Interviewer: The site on this DNA-binding protein mixes acidic side chains with greasy ones, so a partner has to cover hydrocarbon without stranding charge. Our binder is an 84-residue miniprotein.

The target sequence: MSKQTAIRLPDETYERLKALSEGTGRTSAYYIREAIEKHIEDMEDLYLAEEATRQRIANKERTYTLEEVMRDLDLEN

The starting binder: MSSSSSVTLVLKPLVAPDGSRYVKLLVQIEDGQRLPIGFGEVDDDGEASFYRDRSLVERALRDSPDLLRRNPAAAEVLRRVLAR

The predicted pose of the binder on its target:
């Protein structure tokens, strides 16, 4: 199920989307949706990362190197 | 990059509006699905330090039982995160 919302874009941004669409064969709507979904995901992830950091500091928990994480999870380098 | 499993570690960089840098840790299974396991911070020297997020892992275990049943290597990784 999908919903519609409307936004205004600066003329230059609109023309860049149109040129990209024409050059790749994908719709402007495809690119708009991908950009919005990516950005929302990034914002949600930032919110969660900031919360997790606050909790780690409050609980005085240590951090780990990438090598330690991979060893603890039994993954190879 | 994987050993006897079909699981790989994925790092997603994150940059906050104030310039603070984080990283999200995920495991990726063969069908391309990703399960979050924790976060990390990147200091001013570019060094990353990682930590687990128990609530993320608990949610993944609760919400994806069929996916984890089909992917025992991924389930084991999530269990190791919780065991710490």
């Amino acid at each position: 199920m999908s919903k519609q919302t409307a936004i205004r874009l600066p003329d230059e941004t609109y023309e860049r989307l149109k040129a990209l669409s024409e050059g790749t064969g994908r719709t402007s709507a495809y690119y708009i949706r991908e950009a919005i979904e990516k950005h929302i995901e990034d914002m949600e992830d930032l919110y969660l990362a900031e919360e997790a950091t606050r909790q780690r500091i409050a609980n005085k928990e240590r951090t780990y190197t990438l090598e330690e994480v991979m060893r603890d999870l039994d993954l190879e380098n | 990059m994987s050993s006897s499993s079909s699981v790989t570690l994925v790092l997603k960089p994150l940059v906050a509006p104030d310039g603070s840098r984080y990283v999200k840790l995920l495991v990726q299974i063969e069908d391309g699905q990703r399960l979050p396991i924790g976060f990390g911070e990147v200091d001013d020297d570019g060094e990353a330090s990682f930590y687990r997020d128990r609530s993320l892992v608990e949610r993944a275990l609760r919400d994806s039982p069929d996916l984890l049943r089909r992917n025992p290597a991924a389930a084991e990784v999530l269990r190791r995160v919780l065991a710490r």

How do they meet?

Designer: The binder's strands lie against a target helix running through Asp42, Asp45, Ala49 and Arg56. Its fourth strand pairs with the target's Tyr64 backbone, and its second helix covers the target's Leu73. No binder here has been made or tested; all structures and binding effects are predictions. The best design so far serves as the template for each round.

Interviewer: Does changing Phe50 to Tyr make the binder bind better?

Designer: Yes, predicted binding goes up, and this becomes the template. Either ring, on the fourth strand, rests on the target's Thr65 and Leu66 while the backbone bonds to Tyr64. Tyrosine loses touch with Val69, and its hydroxyl finds no target partner. The benefit may be indirect, since the neighboring binder residues Ser49 and Tyr51 gain hydrogen bonds to the target's Thr63 and Thr53.

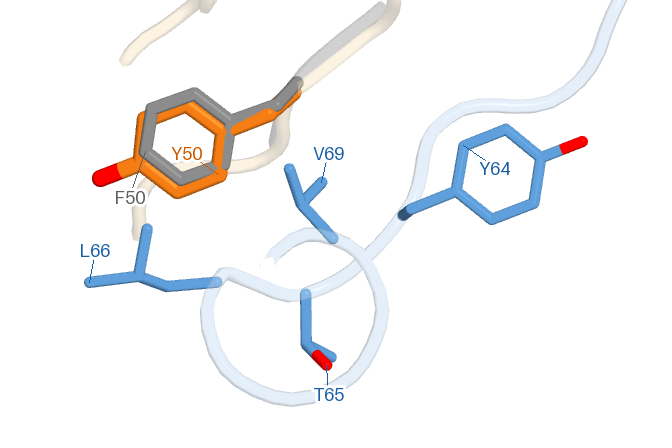
Phe50 to Tyr beside Tyr64, Thr65, Leu66 and Val69, with the old side chain gray, the new one orange and target residues blue. In every panel, a dashed line is a polar contact in that particular model; the text goes by what most predictions agree on, which may be fewer bonds.

Interviewer: If we change Ser20 to Arg, Leu26 to Met and Tyr51 to Phe, do we lose affinity?

Designer: No, we are predicted to gain it, and all three carry forward. On the second strand, Arg20 reaches the target's Glu50, a salt bridge serine could not make, while position 26 stays out of contact. Phe51 gives up tyrosine's hydrogen bonds to the target's Thr53 and packs against Ala52, Thr53, Arg56 and Thr63. Charge pairing or a snugger ring could be responsible; I can't separate them.

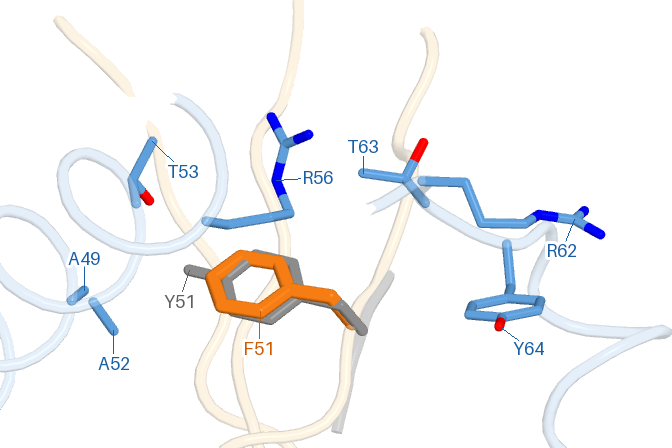
Tyr51 to Phe among the target's Ala52, Thr53, Arg56 and Thr63.

Interviewer: Say we change Arg52 to Tyr and Asn71 to His. Gain, loss, or no real change?

Designer: A predicted gain, so both join the template. Arg52, on the fourth strand, only grazes the target's Tyr64. Tyrosine lies against Tyr64, Val69 and Leu73 and hydrogen-bonds to Asp72, plausibly because a ring suits this greasy patch. Loop position 71 makes no lasting contact either way, which points toward Tyr52 without isolating it.

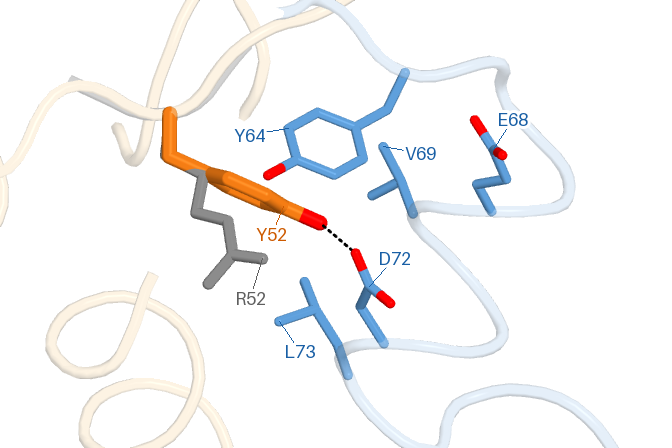
Arg52 to Tyr near the target's Tyr64, Val69, Asp72 and Leu73.

Interviewer: Do Leu14 to Arg and Ser49 to Ala improve binding?

Designer: No, predicted binding is worse, and the template stands. Leu14, on the first strand, packs against the target's Asp45 and Leu46. Arginine instead pairs with Asp42 and Asp45, but the binder's Lys12 loses those same partners, and the new charge sits near the target's Lys38. It seems to sacrifice packing merely to replace existing salt bridges. Position 49 still touches the target's Thr63.

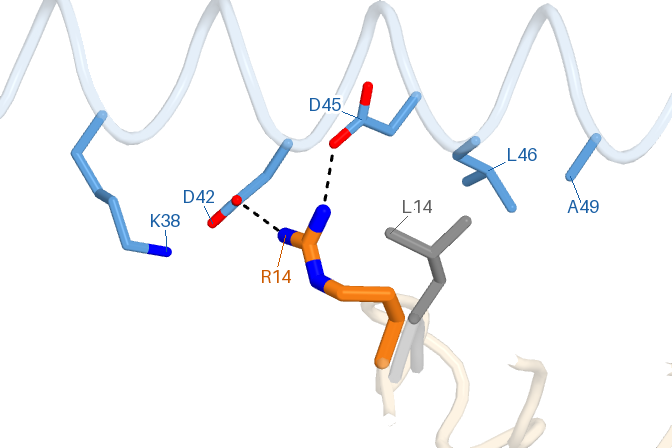
Leu14 to Arg near the target's Lys38, Asp42, Asp45 and Leu46.

Interviewer: Do we lose affinity with Ser5 to Asp, Arg54 to Pro and Glu76 to Arg?

Designer: No, predicted affinity is kept, though nothing is adopted. Positions 5 and 54, in a loop and the first helix, don't engage the target. Arg76, on the second helix, gains a salt bridge to the target's Asp74, but water may compete too well for such a peripheral pair to matter.

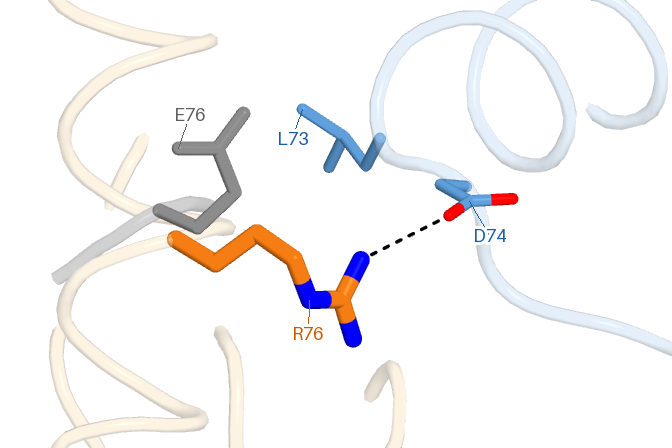
Glu76 to Arg beside the target's Leu73 and Asp74.

Interviewer: Take Leu14 to Phe, Tyr22 to Asp and Phe39 to Leu. Gain, loss, or neither?

Designer: A large predicted loss, so we discard them. Tyr22, on the second strand, covers the target's Ala49 and Glu50; aspartate hardly reaches Ala49 and brings negative charge to an acidic surface. On the third strand, Leu39 loses phenylalanine's contact with the target's Leu48, while Phe14 trades Leu46 for Ala49. All three disturb packing along one helix, so the blame may be shared.

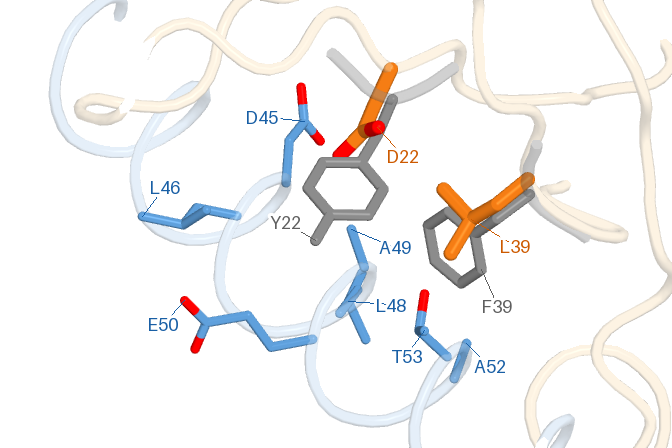
Phe39 to Leu and Tyr22 to Asp facing the target's Leu48, Ala49, Glu50 and Ala52.

Interviewer: Does Val81 to Ile strengthen binding?

Designer: No, predicted binding stays about the same, and we keep valine. Both side chains reach the target's Leu73 from the second helix, so the extra carbon apparently adds little. The binder's Arg84 picks up contact with the target's Tyr64, without evident benefit.

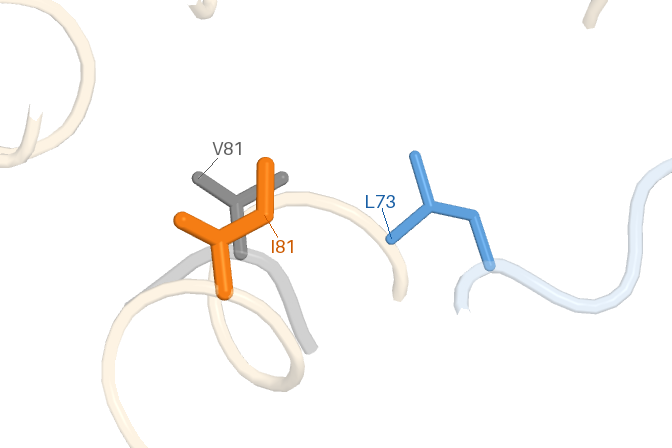
Val81 to Ile against the target's Leu73.

Interviewer: If we change Phe51 to Pro, do we lose affinity?

Designer: Yes, predicted affinity falls sharply, and phenylalanine stays. Proline touches the target's Arg56 and Thr63 but leaves Ala52 and Thr53. It also lacks a backbone NH and fits strands poorly. Distortion would explain the wider damage: the binder's Tyr52 comes off the target's Leu73, and its Val7 and Leu9 come off Leu75.

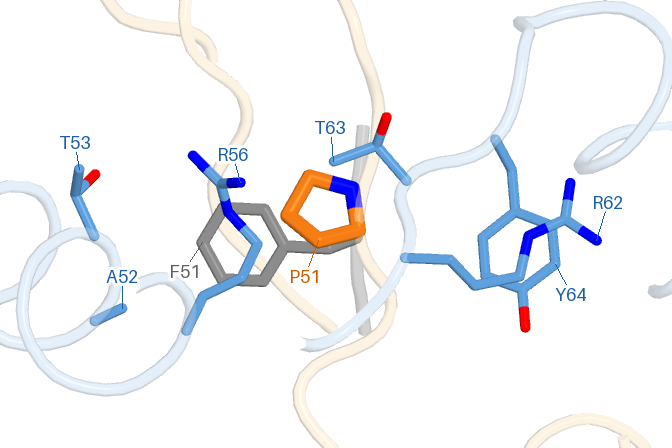
Phe51 to Pro near the target's Ala52, Thr53, Arg56 and Thr63.

Interviewer: Say we make Met1 to Gly and Val10 to Ala. Which way does binding move?

Designer: No real change is predicted, and neither is retained. Neither the chain's tip nor this first-strand position holds the target, before or after. A few contacts elsewhere shift without apparent consequence.

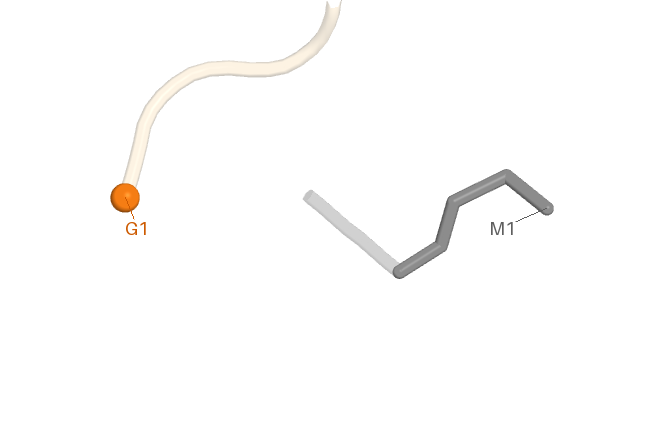
Met1 to Gly, with the old binder laid onto the new pose and no target residue close enough to draw.

Interviewer: Does Leu61 to Met give a better binder?

Designer: No, computed binding is about level, so the template is unchanged. This exchanges similar greasy side chains in the first helix, and neither engages the target.

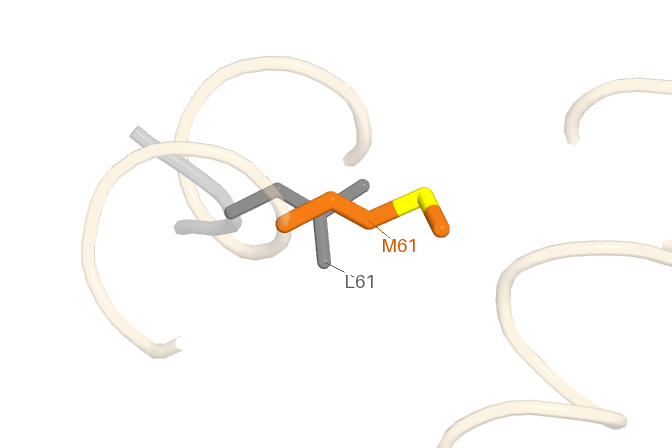
Leu61 to Met, with no target residue close enough to draw.

Interviewer: Would Tyr22 to Asn and Tyr50 to Ser cost affinity?

Designer: Yes, predicted affinity falls, and both tyrosines stay. Asn22 only brushes the target's Leu46 and Ala49. Ser50 preserves the backbone bond to the target's Tyr64 but no longer covers Thr65 and Leu66. The binder's Glu41 also loses the target's Thr53 and Arg56. Small polar groups probably can't replace the rings' surface, though I can't say which matters more.

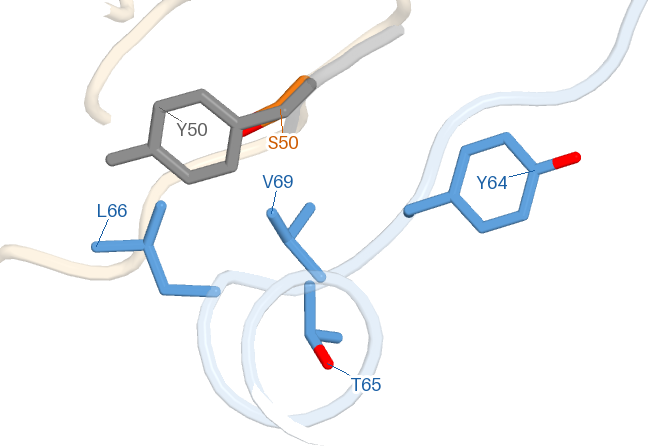
Tyr50 to Ser beside the target's Tyr64, Thr65, Leu66 and Val69.

Interviewer: Suppose we change Phe39 to Tyr and Tyr52 to Phe. Gain, loss, or no real change?

Designer: No real change in the prediction, so the template holds. Ring 39 still covers the target's Leu48, Ala49 and Ala52, and ring 52 still covers Tyr64, Val69 and Leu73. The hydrogen bond to Asp72 disappears, suggesting that packing matters more than the hydroxyl.

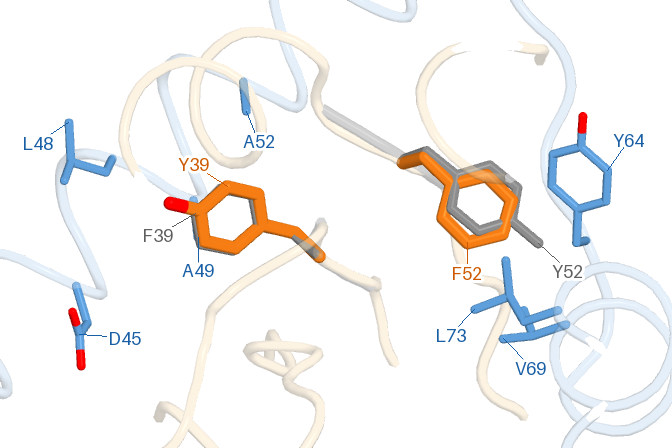
Tyr52 to Phe and Phe39 to Tyr near the target's Leu48, Ala52, Tyr64 and Leu73.

Interviewer: Does Glu58 to Ala help binding?

Designer: No, modelled binding stays about the same, and we leave it out. Removing an acid might seem useful against an acidic target, but this first-helix position has no stable contact with it.

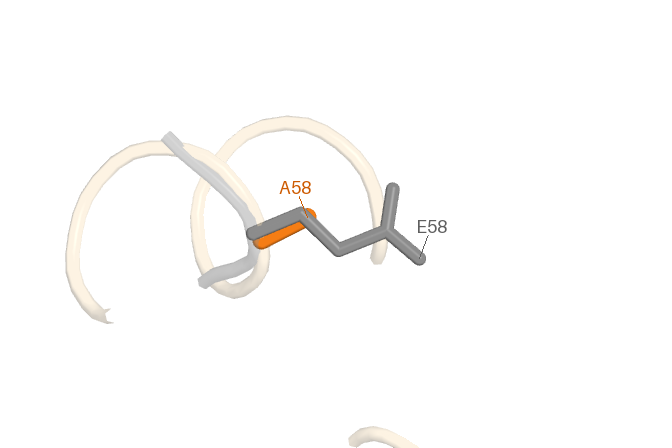
Glu58 to Ala, with no target residue close enough to draw.

Interviewer: If we change the binder's Glu41 to Leu and Arg84 to Leu, do we lose affinity?

Designer: No, affinity is expected to hold, and the template stays put. Third-strand position 41 loses its salt bridge to the target's Arg56, and terminal position 84 loses its bridge to Asp72. The leucines still pack against Thr53 and Asp72 respectively, so those charge pairs look dispensable.

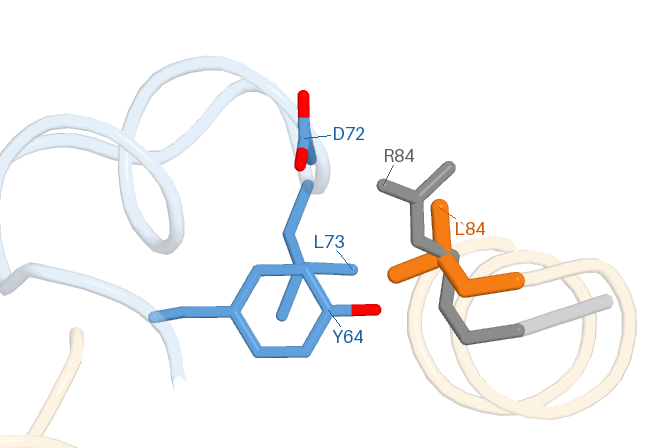
Arg84 to Leu near the target's Tyr64, Asp72 and Leu73.

Interviewer: Say we combine Leu61 to Met, Leu67 to Val and Val81 to Ile. Gain or loss?

Designer: Neither, by the prediction, and none carries forward. Position 61 and loop position 67 remain clear of the target, while Ile81 meets the target's Leu73 as valine does. These conservative changes leave the packing much as it was.

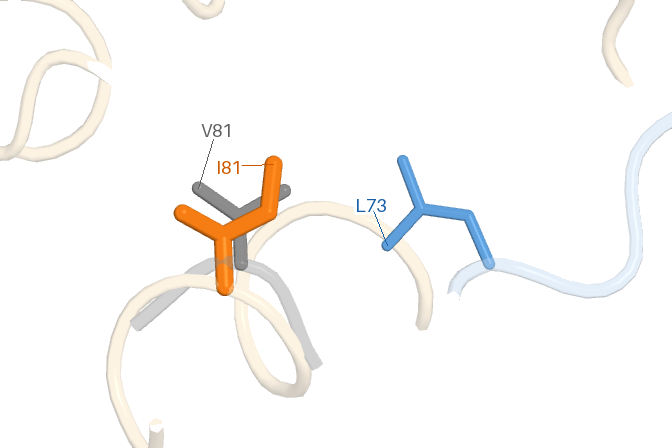
Val81 to Ile beside the target's Leu73.

Interviewer: Does Val10 to Ala alone improve binding?

Designer: No, predicted binding barely moves, so valine remains. Neither residue engages the target. The binder's Arg80 loses its hydrogen bond to the target's Asp72 backbone, apparently at little cost.

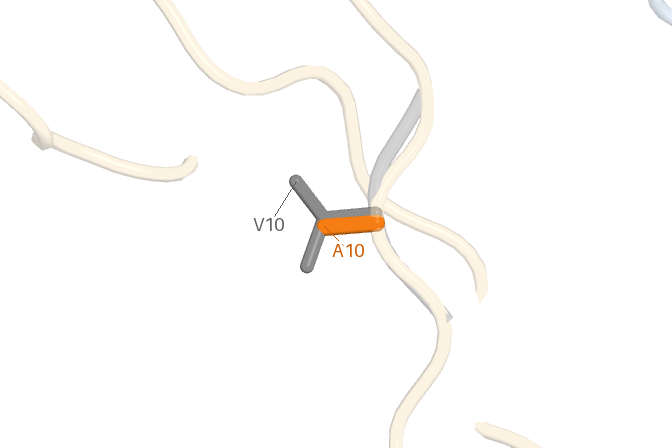
Val10 to Ala, with no target residue close enough to draw.

Interviewer: Do Leu11 to Phe and Ser49 to Ala cost us affinity?

Designer: No, computed affinity is kept, with no update to the template. First-strand position 11 still packs on the target's Leu66, and position 49 on Thr63. Since alanine is tolerated here, Arg14 is the likelier cause of the earlier predicted loss.

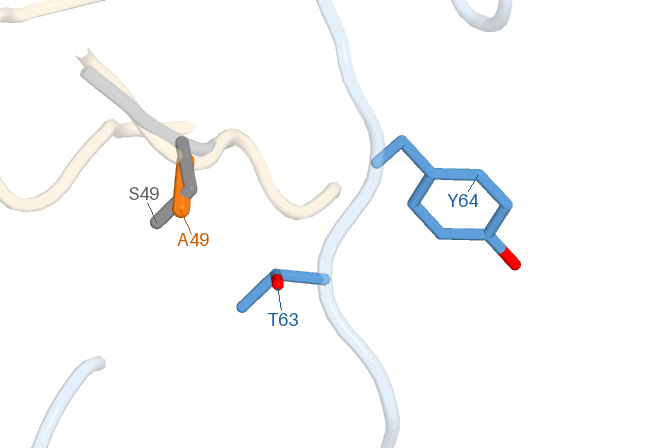
Ser49 to Ala beside the target's Thr63 and Tyr64.

Interviewer: Say we revert Tyr50 to Phe. Gain, loss, or no real change?

Designer: No real change is predicted, and tyrosine stays. Phenylalanine keeps the backbone pairing and regains the target's Val69, while the binder's Leu11 loses Leu66. Tyrosine's advantage in the opening round doesn't show in this background, and the contacts don't explain why.

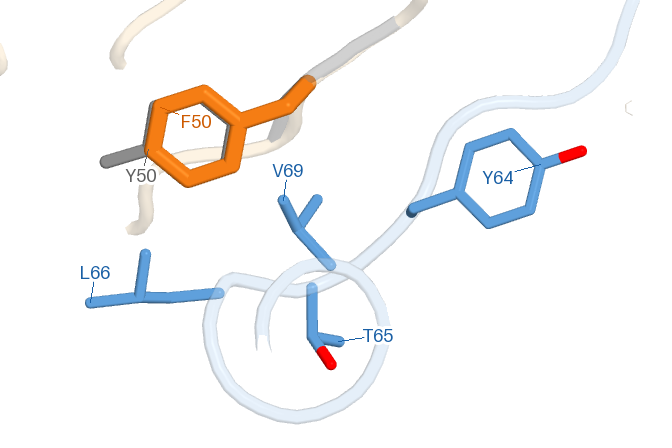
Tyr50 to Phe beside the target's Tyr64, Thr65, Leu66 and Val69.

Interviewer: Do Leu11 to Ile, Phe51 to Asp and Val77 to Tyr make it bind better?

Designer: No, predicted binding is far worse, and all are dropped. Asp51 keeps the target's Arg56 but abandons Ala52 and Thr53, and sits near the like charge of Glu61. Ile11 scarcely reaches the target's Leu66. Tyr77, on the second helix, still touches the target's Leu73, but the binder's Tyr52 and Arg80 lose it, perhaps through crowding. Asp51 is a strong suspect, though not isolated.

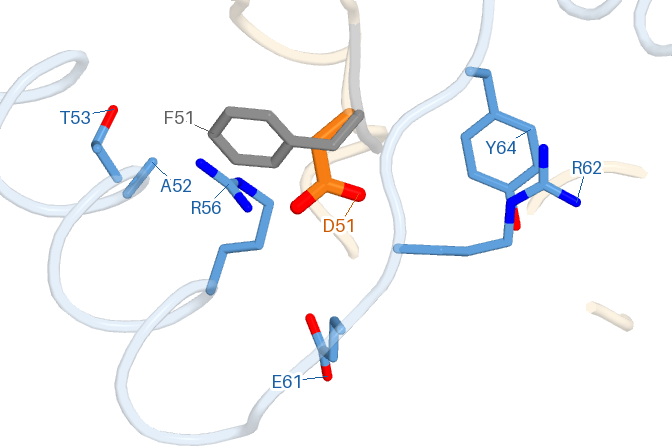
Phe51 to Asp near the target's Ala52, Thr53, Arg56 and Glu61.

Interviewer: Which design comes out best overall?

Designer: The template from the third round, carrying Arg20, Met26, Tyr50, Phe51, Tyr52 and His71. It is predicted to bind far better than the starting design, with a confidently modelled interface, although Arg20's salt bridge is not a steady feature of it.

Its sequence: MSSSSSVTLVLKPLVAPDGRRYVKLMVQIEDGQRLPIGFGEVDDDGEASYFYDRSLVERALRDSPDLLRRHPAAAEVLRRVLAR

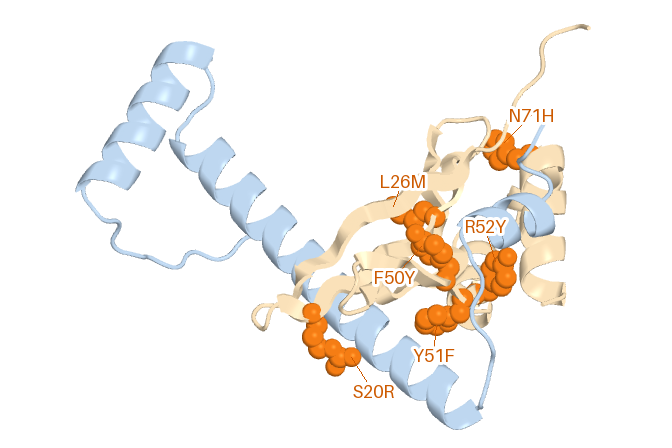
The whole final complex, with the target pale blue, the binder pale orange and side chains that differ from the start as orange spheres.

Interviewer: So what does this target want from a binder?

Designer: The predictions favor an aromatic run at binder positions 50 to 52, on a strand paired with the target's Tyr64. Tyrosine or phenylalanine serves at 50 and 52, and phenylalanine at 51 covers the target's Ala52, Thr53 and Arg56.

Along that same target helix, they favor leucine at binder position 14 and rings at 22 and 39, with Lys12 and Lys24 meeting the acids. The binder's Leu9, Val77 and Val81 supply greasy cover around the target's Met70, Leu73 and Leu75, though they are less explored.

They disfavor proline at 51 and, judging from combined changes, acids at 22 or 51, small polar replacements for the rings, and an arginine at 14 that competes with Lys12. Peripheral salt bridges and changes away from the interface make little predicted difference.